# A helical minibinder against a Nocardioides DUF3052 domain-containing protein

The starting design was a 75-residue minibinder that laid two helices against a DUF3052 domain-containing protein from Nocardioides.

Target sequence: MSSTAGGETTQTGATASPAGRMGFKAGMVVQELGWDSDTDDALRIAIEDVLDADMVDGDYGNVVDAVVLWWREEDGDLVDGLVDAITDLVGGGTIWLLTPKVGRPNAVAAADIAEAAPIAGLSQTTTATVSKEWAASCLIAPRTPD

Starting binder: MKLSKKERARRRAQRRQGQREAMAGYREAYLELKEAMKGLSPEQRQAVIAEFVEENQPKIEEYYRQVAEYRRRQQ

Co-folded model of the target and the binder:
């Protein structure tokens, strides 16, 4: 909502945009996993515009601030996919789990996500409306003491 | 140069070998959980999952500790 276009005090593009609603900011290193030709290119472009950089792929090999994980029912056991996704993720970092919406092929039920997250040691916090065809769920990795 | 999906998965698996060893007991417990959840209602599944998480907390904490150590060695 642009409060009728014109938010009064402050309205940043980051908060009003899909990528801003996912909390991405310039300077973050974001890893993309599970890309295929069915992903939402408009969302990917919006994310990279906010980051001012390309997302890195699974071969990056260094710490990332967040992961964008595209996951379809056919991709297998969600717990295994989530455990794999934390490999390079900073403690307290975010996985944005993108799954096909209900009604599409390979949809992942909200109940399945709610079940898988705690098993993988993740906290499910919120969802975001950022794509016409993909549901976005925010999962947080525990902080590691150090 | 992008590798095939299969080849990228193979490279990730190789990097995660130590993490996989730390997860061995957790994976066995998880497989038992999956069997136990068959045929349960959503509420019953939630209860079994909560019990599993509580009982296996030390294993998942060890896993995240190993991930943190792995990341430090990479930096």
């Amino acid at each position: 909502m642009s409060s009728t276009a014109g938010g009064e005090t402050t309205q940043t593009g980051a908060t009003a945009s899909p990528a801003g609603r996912m909390g991405f900011k310039a300077g973050m290193v974001v890893q993309e996993l599970g890309w295929d030709s069915d992903t939402d290119d408009a969302l990917r472009i919006a994310i990279e515009d906010v980051l001012d950089a390309d997302m890195v792929d699974g071969d990056y090999g260094n710490v990332v601030d967040a992961v964008v994980l595209w996951w379809r029912e056919e991709d297998g056991d969600l717990v295994d996919g989530l455990v794999d996704a934390i490999t390079d993720l900073v403690g307290g970092g975010t996985i944005w789990l993108l799954t096909p919406k209900v009604g599409r092929p390979n949809a992942v039920a909200a109940a399945d996500i709610a079940e898988a997250a705690p098993i993988a040691g993740l906290s499910q916090t919120t969802t975001a409306t950022v794509s016409k065809e993909w549901a976005a769920s925010c999962l947080i990795a525990p902080r590691t003491p150090d | 140069m992008k590798l095939s999906k299969k080849e990228r998965a193979r490279r990730r698996a190789q990097r995660r070998q130590g993490q996989r060893e730390a997860m061995a007991g957790y994976r066995e417990a998880y497989l038992e959980l999956k069997e136990a959840m068959k045929g349960l209602s959503p509420e019953q599944r939630q209860a079994v999952i909560a019990e599993f998480v509580e009982e296996n907390q030390p294993k998942i904490e060890e896993y995240y500790r190993q991930v943190a150590e792995y990341r430090r060695r990479q930096q």

The binder's first helix faced acidic residues: Arg12 and Arg16 paired with target Asp84, Arg15 with Asp88, Arg27 with Asp80, and Lys34 with Asp77. Binder Tyr26, Tyr30, Leu33 and Ile49 gathered around target Ile119, while Tyr63 and Tyr64 of the second helix rested on target Ile86. All structures here were predicted, and the binding outcomes were computed from them, not measured.

## Arginine 15 to alanine

Changing arginine 15 to alanine made predicted binding no different, and the change was not kept. This first-helix arginine had bonded to the target's Gly58 backbone and paired with Asp88, whereas alanine made no lasting contact. The pose shifted and binder Arg16 took up target Asp88, which may have compensated.

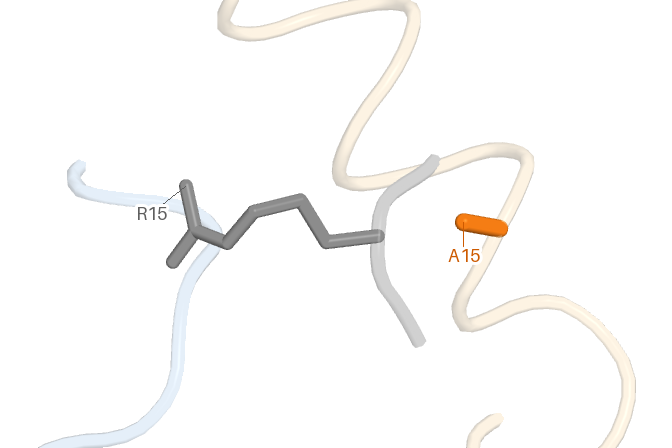
Arginine 15 to alanine, with the old binder overlaid on the new pose: old side chain gray, new orange, and no target residue (otherwise blue) near enough to draw. Here and below, any dashes link polar atoms that lie close in one sampled model; only those that persist from model to model count as bonds in the text.

## Phenylalanine 52 to tyrosine

There was reason to expect weaker binding from changing phenylalanine 52 to tyrosine, so phenylalanine stayed. From the second helix it had only grazed target Ile119, yet the mutant could not be placed reliably. The added hydroxyl may have been unwelcome beside that hydrophobic patch.

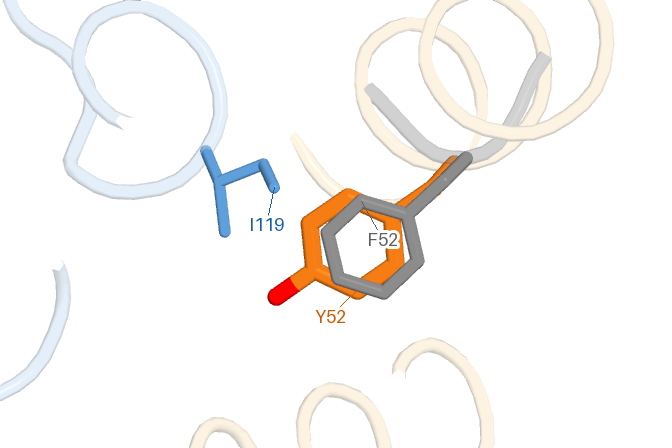
Phenylalanine 52 to tyrosine, with target Ile119.

## Tyrosine 64 to asparagine

In silico, changing tyrosine 64 to asparagine sharply lowered affinity, and the mutant was dropped. The ring had lain against target Ile86, Ala141 and Pro142, and without it no dependable binding arrangement emerged. A short, polar amide probably could not cover this nonpolar surface.

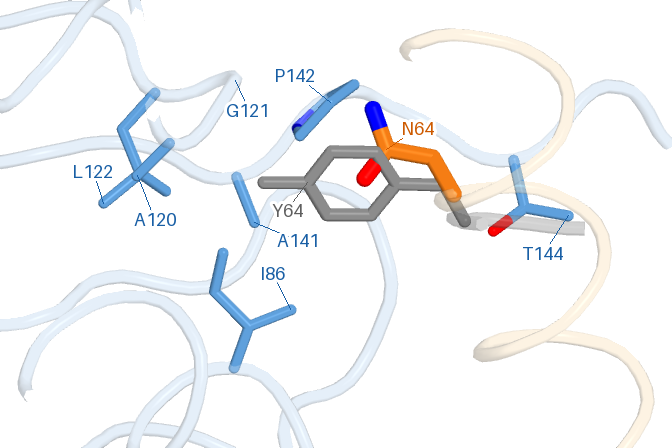
Tyrosine 64 to asparagine, with target residues including Ile86, Ala141 and Pro142.

## Arginine 16 to lysine

Changing arginine 16 to lysine left modelled target engagement comparable to that of the best design so far, still the starting sequence. Arginine had packed against target Asp84 and formed a salt bridge with it; lysine leaned on target Thr87 instead. That particular bridge thus seemed dispensable, at least with the positive charge preserved. Arginine was retained.

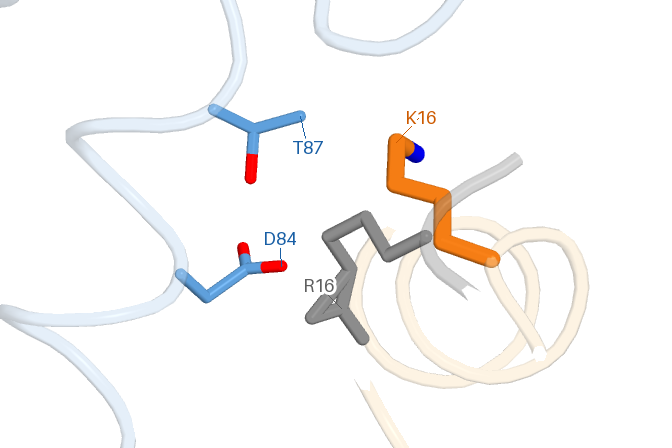
Arginine 16 to lysine, with target Asp84 and Thr87.

## Lysine 34 to histidine

After lysine 34 was changed to histidine, predicted affinity stood far above that of the starting design, and the change was carried forward. A first-helix salt bridge to target Asp77 gave way to a glancing contact. Meanwhile, binder Tyr30 moved its hydrogen bond from target Asp77 to Asp80, and binder Val53 gained packing against target Ile119. The benefit may have come from this rearrangement more than from histidine's own contact.

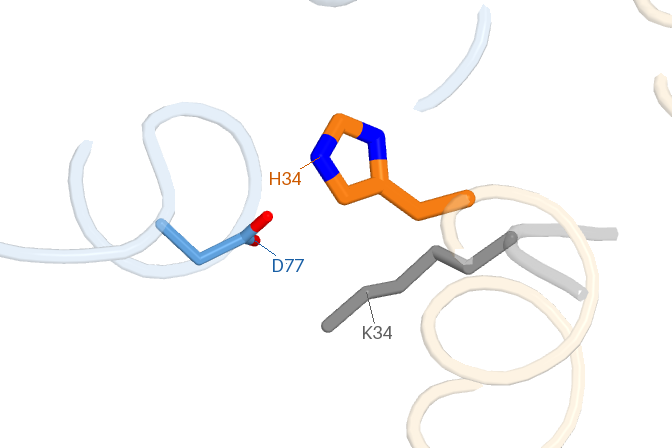
Lysine 34 to histidine, with target Asp77.

## Alanine 68 to valine

Changing alanine 68 to valine made computed binding much weaker than in the His34 design, and alanine stayed. Both side chains reached target Thr144 from the second helix. However, binder Tyr30 swung back from target Asp80 to Asp77, and binder Met23 and Val53 lost their respective contacts with target Val83 and Ile119. The bulkier, branched valine, also less suited to a helix, may have altered how the whole binder sat.

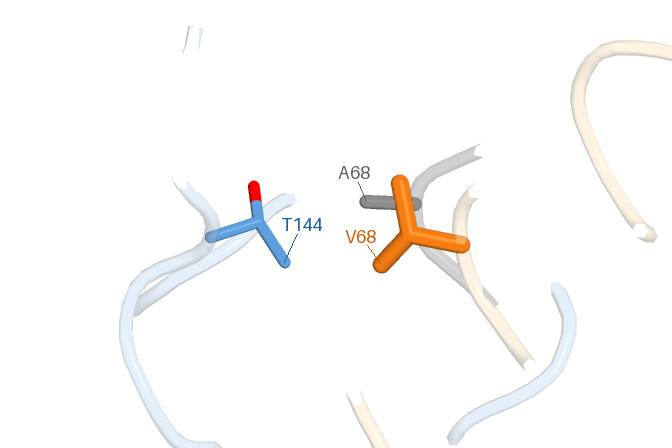
Alanine 68 to valine, with target Thr144.

## Glutamine 74 to arginine

Changing glutamine 74 to arginine was expected to make binding neither stronger nor weaker, and it was not adopted. Near the end of the second helix, glutamine had skimmed target Gly61, Asn62 and Asp88. Arginine only brushed Gly61, so its added charge found no steady partner.

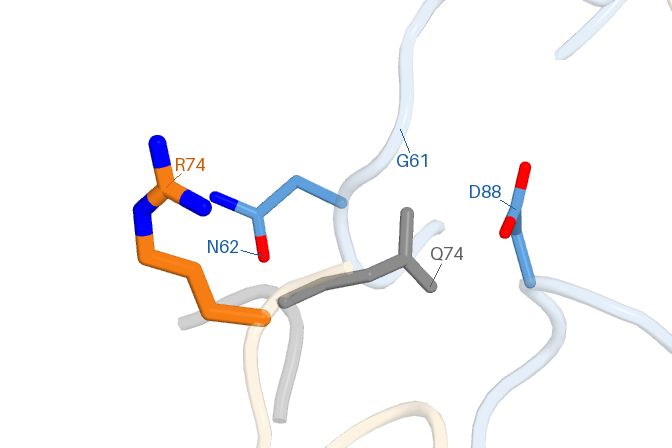
Glutamine 74 to arginine, with target Gly61, Asn62 and Asp88.

## Tyrosine 26 to glutamine

In silico, the tyrosine 26 to glutamine mutant's affinity fell far below that of the best design so far, and it was discarded. This first-helix tyrosine had both packed against target Ile119 and hydrogen-bonded to its backbone. The mutant had no trustworthy pose. Glutamine can donate a hydrogen bond, but probably lacked the necessary reach and flat packing surface.

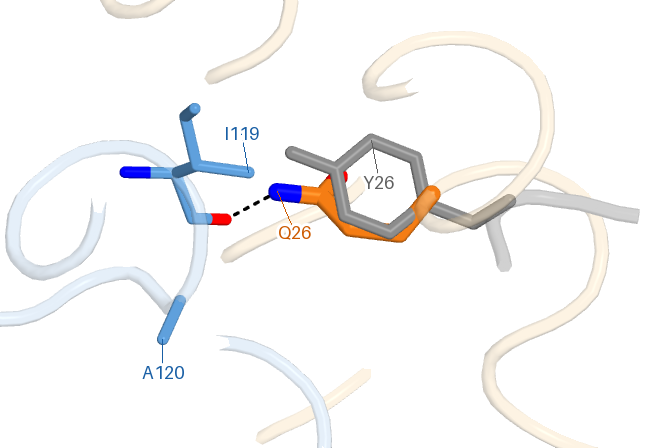
Tyrosine 26 to glutamine, with target Ile119 and Ala120.

## Tyrosine 26 to glutamate

Changing tyrosine 26 to glutamate greatly reduced predicted engagement, so tyrosine remained. Again the binder could not be docked with confidence. Like glutamine, glutamate offered no ring to target Ile119, and its charged form could not donate a hydrogen bond to the backbone. Since the neutral amide had also fared badly, losing tyrosine seemed a better explanation than charge alone.

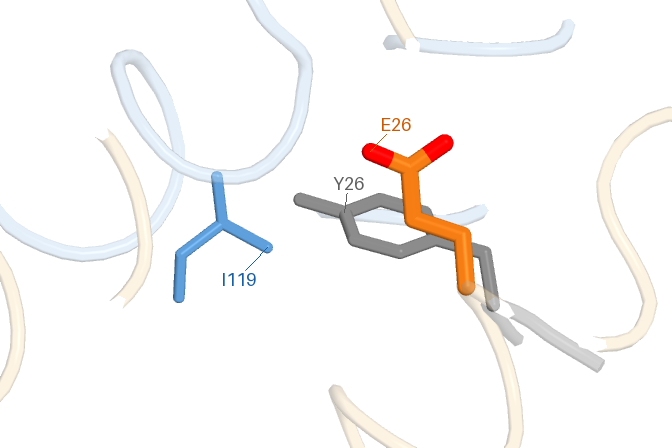
Tyrosine 26 to glutamate, with target Ile119.

## Arginine 27 to lysine

With arginine 27 changed to lysine, modelled affinity stood below that of the best design so far, and the change was rejected. Lysine preserved the salt bridge from the first helix to target Asp80 but lost the packing against it. Arginine's broad guanidinium group apparently supplied something beyond charge.

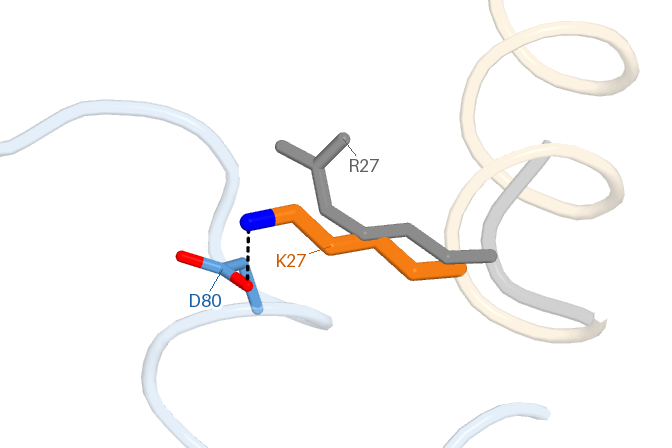
Arginine 27 to lysine, with target Asp80.

## Lysine 5 to arginine

Changing lysine 5 to arginine made predicted binding stronger, and Arg5 joined His34 in the best design so far. Early in the first helix, lysine had lain against target Gly34 and Asp36 and paired with Asp75. Arginine kept these contacts, added salt bridges to target Asp36 and Glu74, and packed against target Arg72. Its wider charged head probably linked these acidic loops well enough to outweigh the like charge of Arg72, which had also been close to lysine.

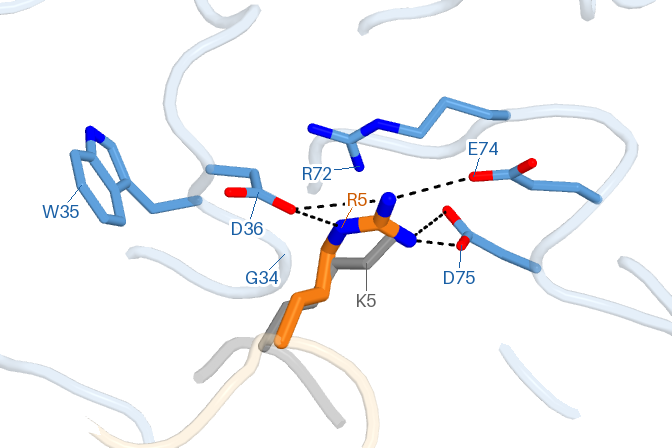
Lysine 5 to arginine, with target residues including Asp36, Arg72, Glu74 and Asp75.

## Arginine 16 to leucine

There was reason to expect that changing arginine 16 to leucine weakened binding, and the mutant was set aside. Leucine still rested on target Thr87 but lost Asp84, which binder Arg20 picked up. A hydrogen bond that binder His34 had by then formed with target Asp77 also disappeared. Lysine had given up Asp84 without a predicted penalty, so positive charge near this acidic stretch may have mattered more than the specific bridge.

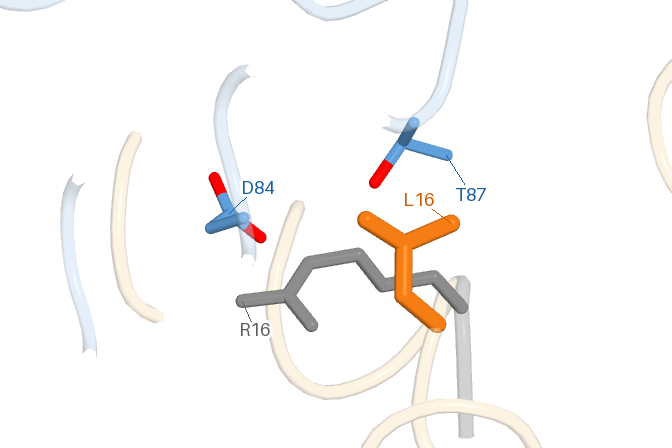
Arginine 16 to leucine, with target Asp84 and Thr87.

## Glutamine 74 to arginine, alongside Arg5

In silico, changing glutamine 74 to arginine in the Arg5 design left affinity on par with the best design so far, and glutamine stayed. This time arginine lay against target Gly61, bonded to its backbone and paired with target Asp88, where glutamine had made only fleeting contacts. Such bonds at an exposed helix end may barely repay the cost of ordering a long side chain and shedding water.

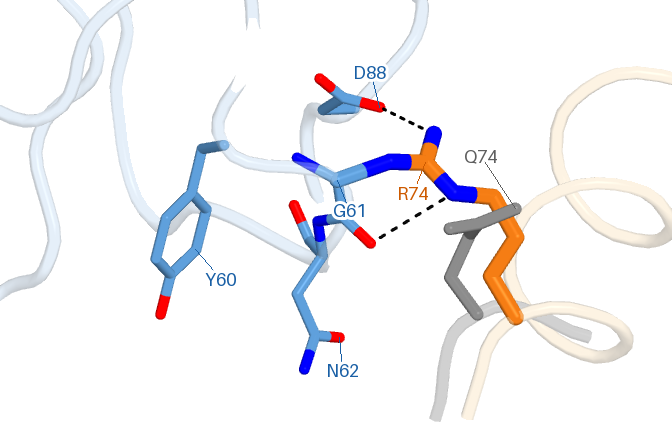
Glutamine 74 to arginine, with target Tyr60, Gly61, Asn62 and Asp88.

## Tyrosine 64 to tryptophan

The computed effect of changing tyrosine 64 to tryptophan was a large loss of target engagement, and it was not kept. Tryptophan still met target Ile86 and Pro142 and reached Leu89 and Ala141, but lost tyrosine's contact with Gly121 and its hydrogen bond to the Ala120 backbone. Binder Tyr30 and His34 also lost their bonds to target Asp80 and Asp77. Together with the asparagine result, this suggested a site fitted to tyrosine's size and hydroxyl.

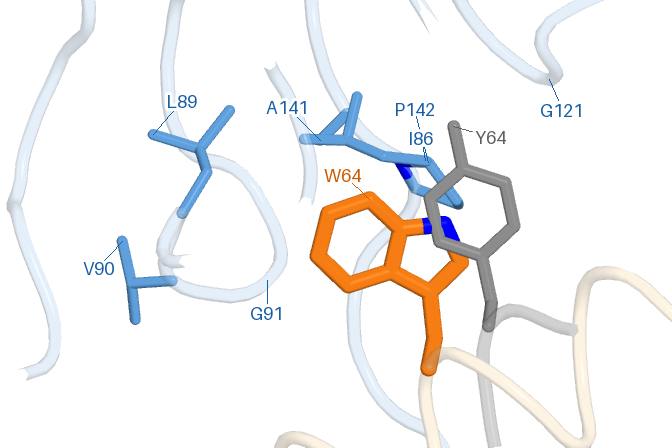
Tyrosine 64 to tryptophan, with target residues including Ile86, Leu89, Ala141 and Pro142.

## Glutamine 19 to leucine

After glutamine 19 was changed to leucine, predicted affinity stood above that of the best design so far, and leucine was carried forward. Either residue made only marginal contact with target Thr87 from the first helix, so direct contacts did not explain the gain. Elsewhere, binder Arg16 gained a hydrogen bond to target Thr87, and binder Ile60 settled onto target Ala120. Leucine favors helices and may have steadied the binder.

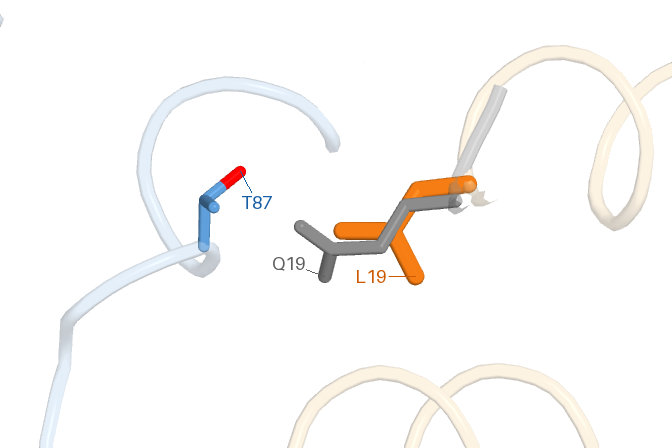
Glutamine 19 to leucine, with target Thr87.

## Arginine 10 to glutamate

Changing arginine 10 to glutamate made modelled binding no different, and arginine stayed. Neither side chain held a contact with the target, which probably explained why this first-helix position tolerated a reversal of charge.

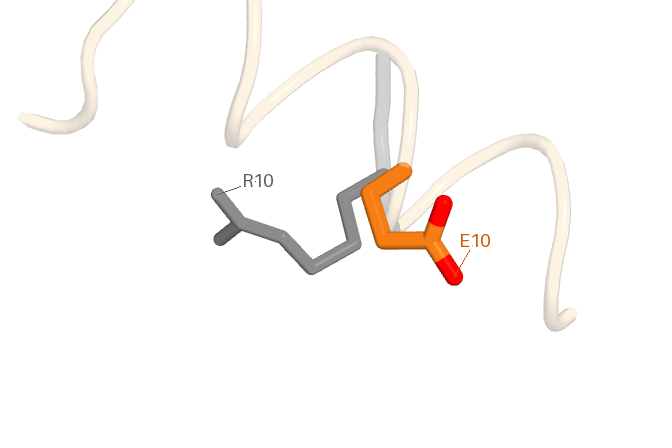
Arginine 10 to glutamate, with no target residue near enough to draw.

## The resulting design and what the target favored

The best design overall combined lysine 5 to arginine, glutamine 19 to leucine and lysine 34 to histidine. It was predicted to bind far better than the starting design, with a confidently modelled interface.

Final binder: MKLSRKERARRRAQRRQGLREAMAGYREAYLELHEAMKGLSPEQRQAVIAEFVEENQPKIEEYYRQVAEYRRRQQ

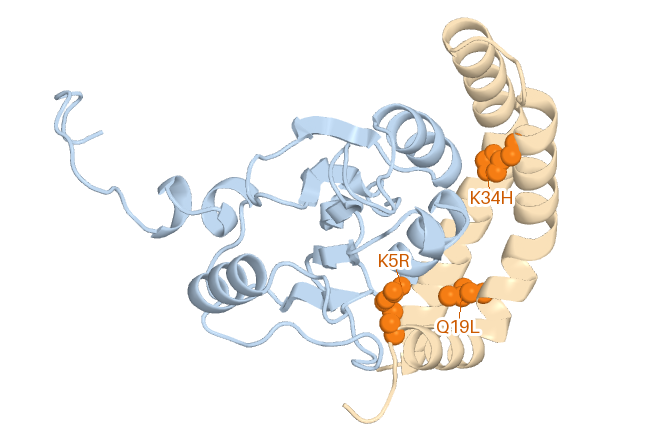
The final complex, with the target pale blue, the binder pale orange and the changed side chains as orange spheres.

The predictions favored a binder with tyrosines at positions 26 and 64, combining nonpolar packing around target Ile119, Ile86 and Pro142 with hydrogen bonds to the target backbone. Toward the target's acidic surface, they preferred arginine over lysine at binder positions 5 and 27, and accepted either at 16. They also favored histidine at 34, with binder Tyr30 bonded to target Asp80, and leucine at 19.

The changes to avoid, on these predictions, were replacing Tyr26 or Tyr64 in the binder, enlarging Ala68 to valine, adding a hydroxyl to Phe52, and trading the charge at 16 for leucine. Binder positions 10, 15 and 74 tolerated the changes tried, and an extra salt bridge did not by itself ensure stronger predicted binding.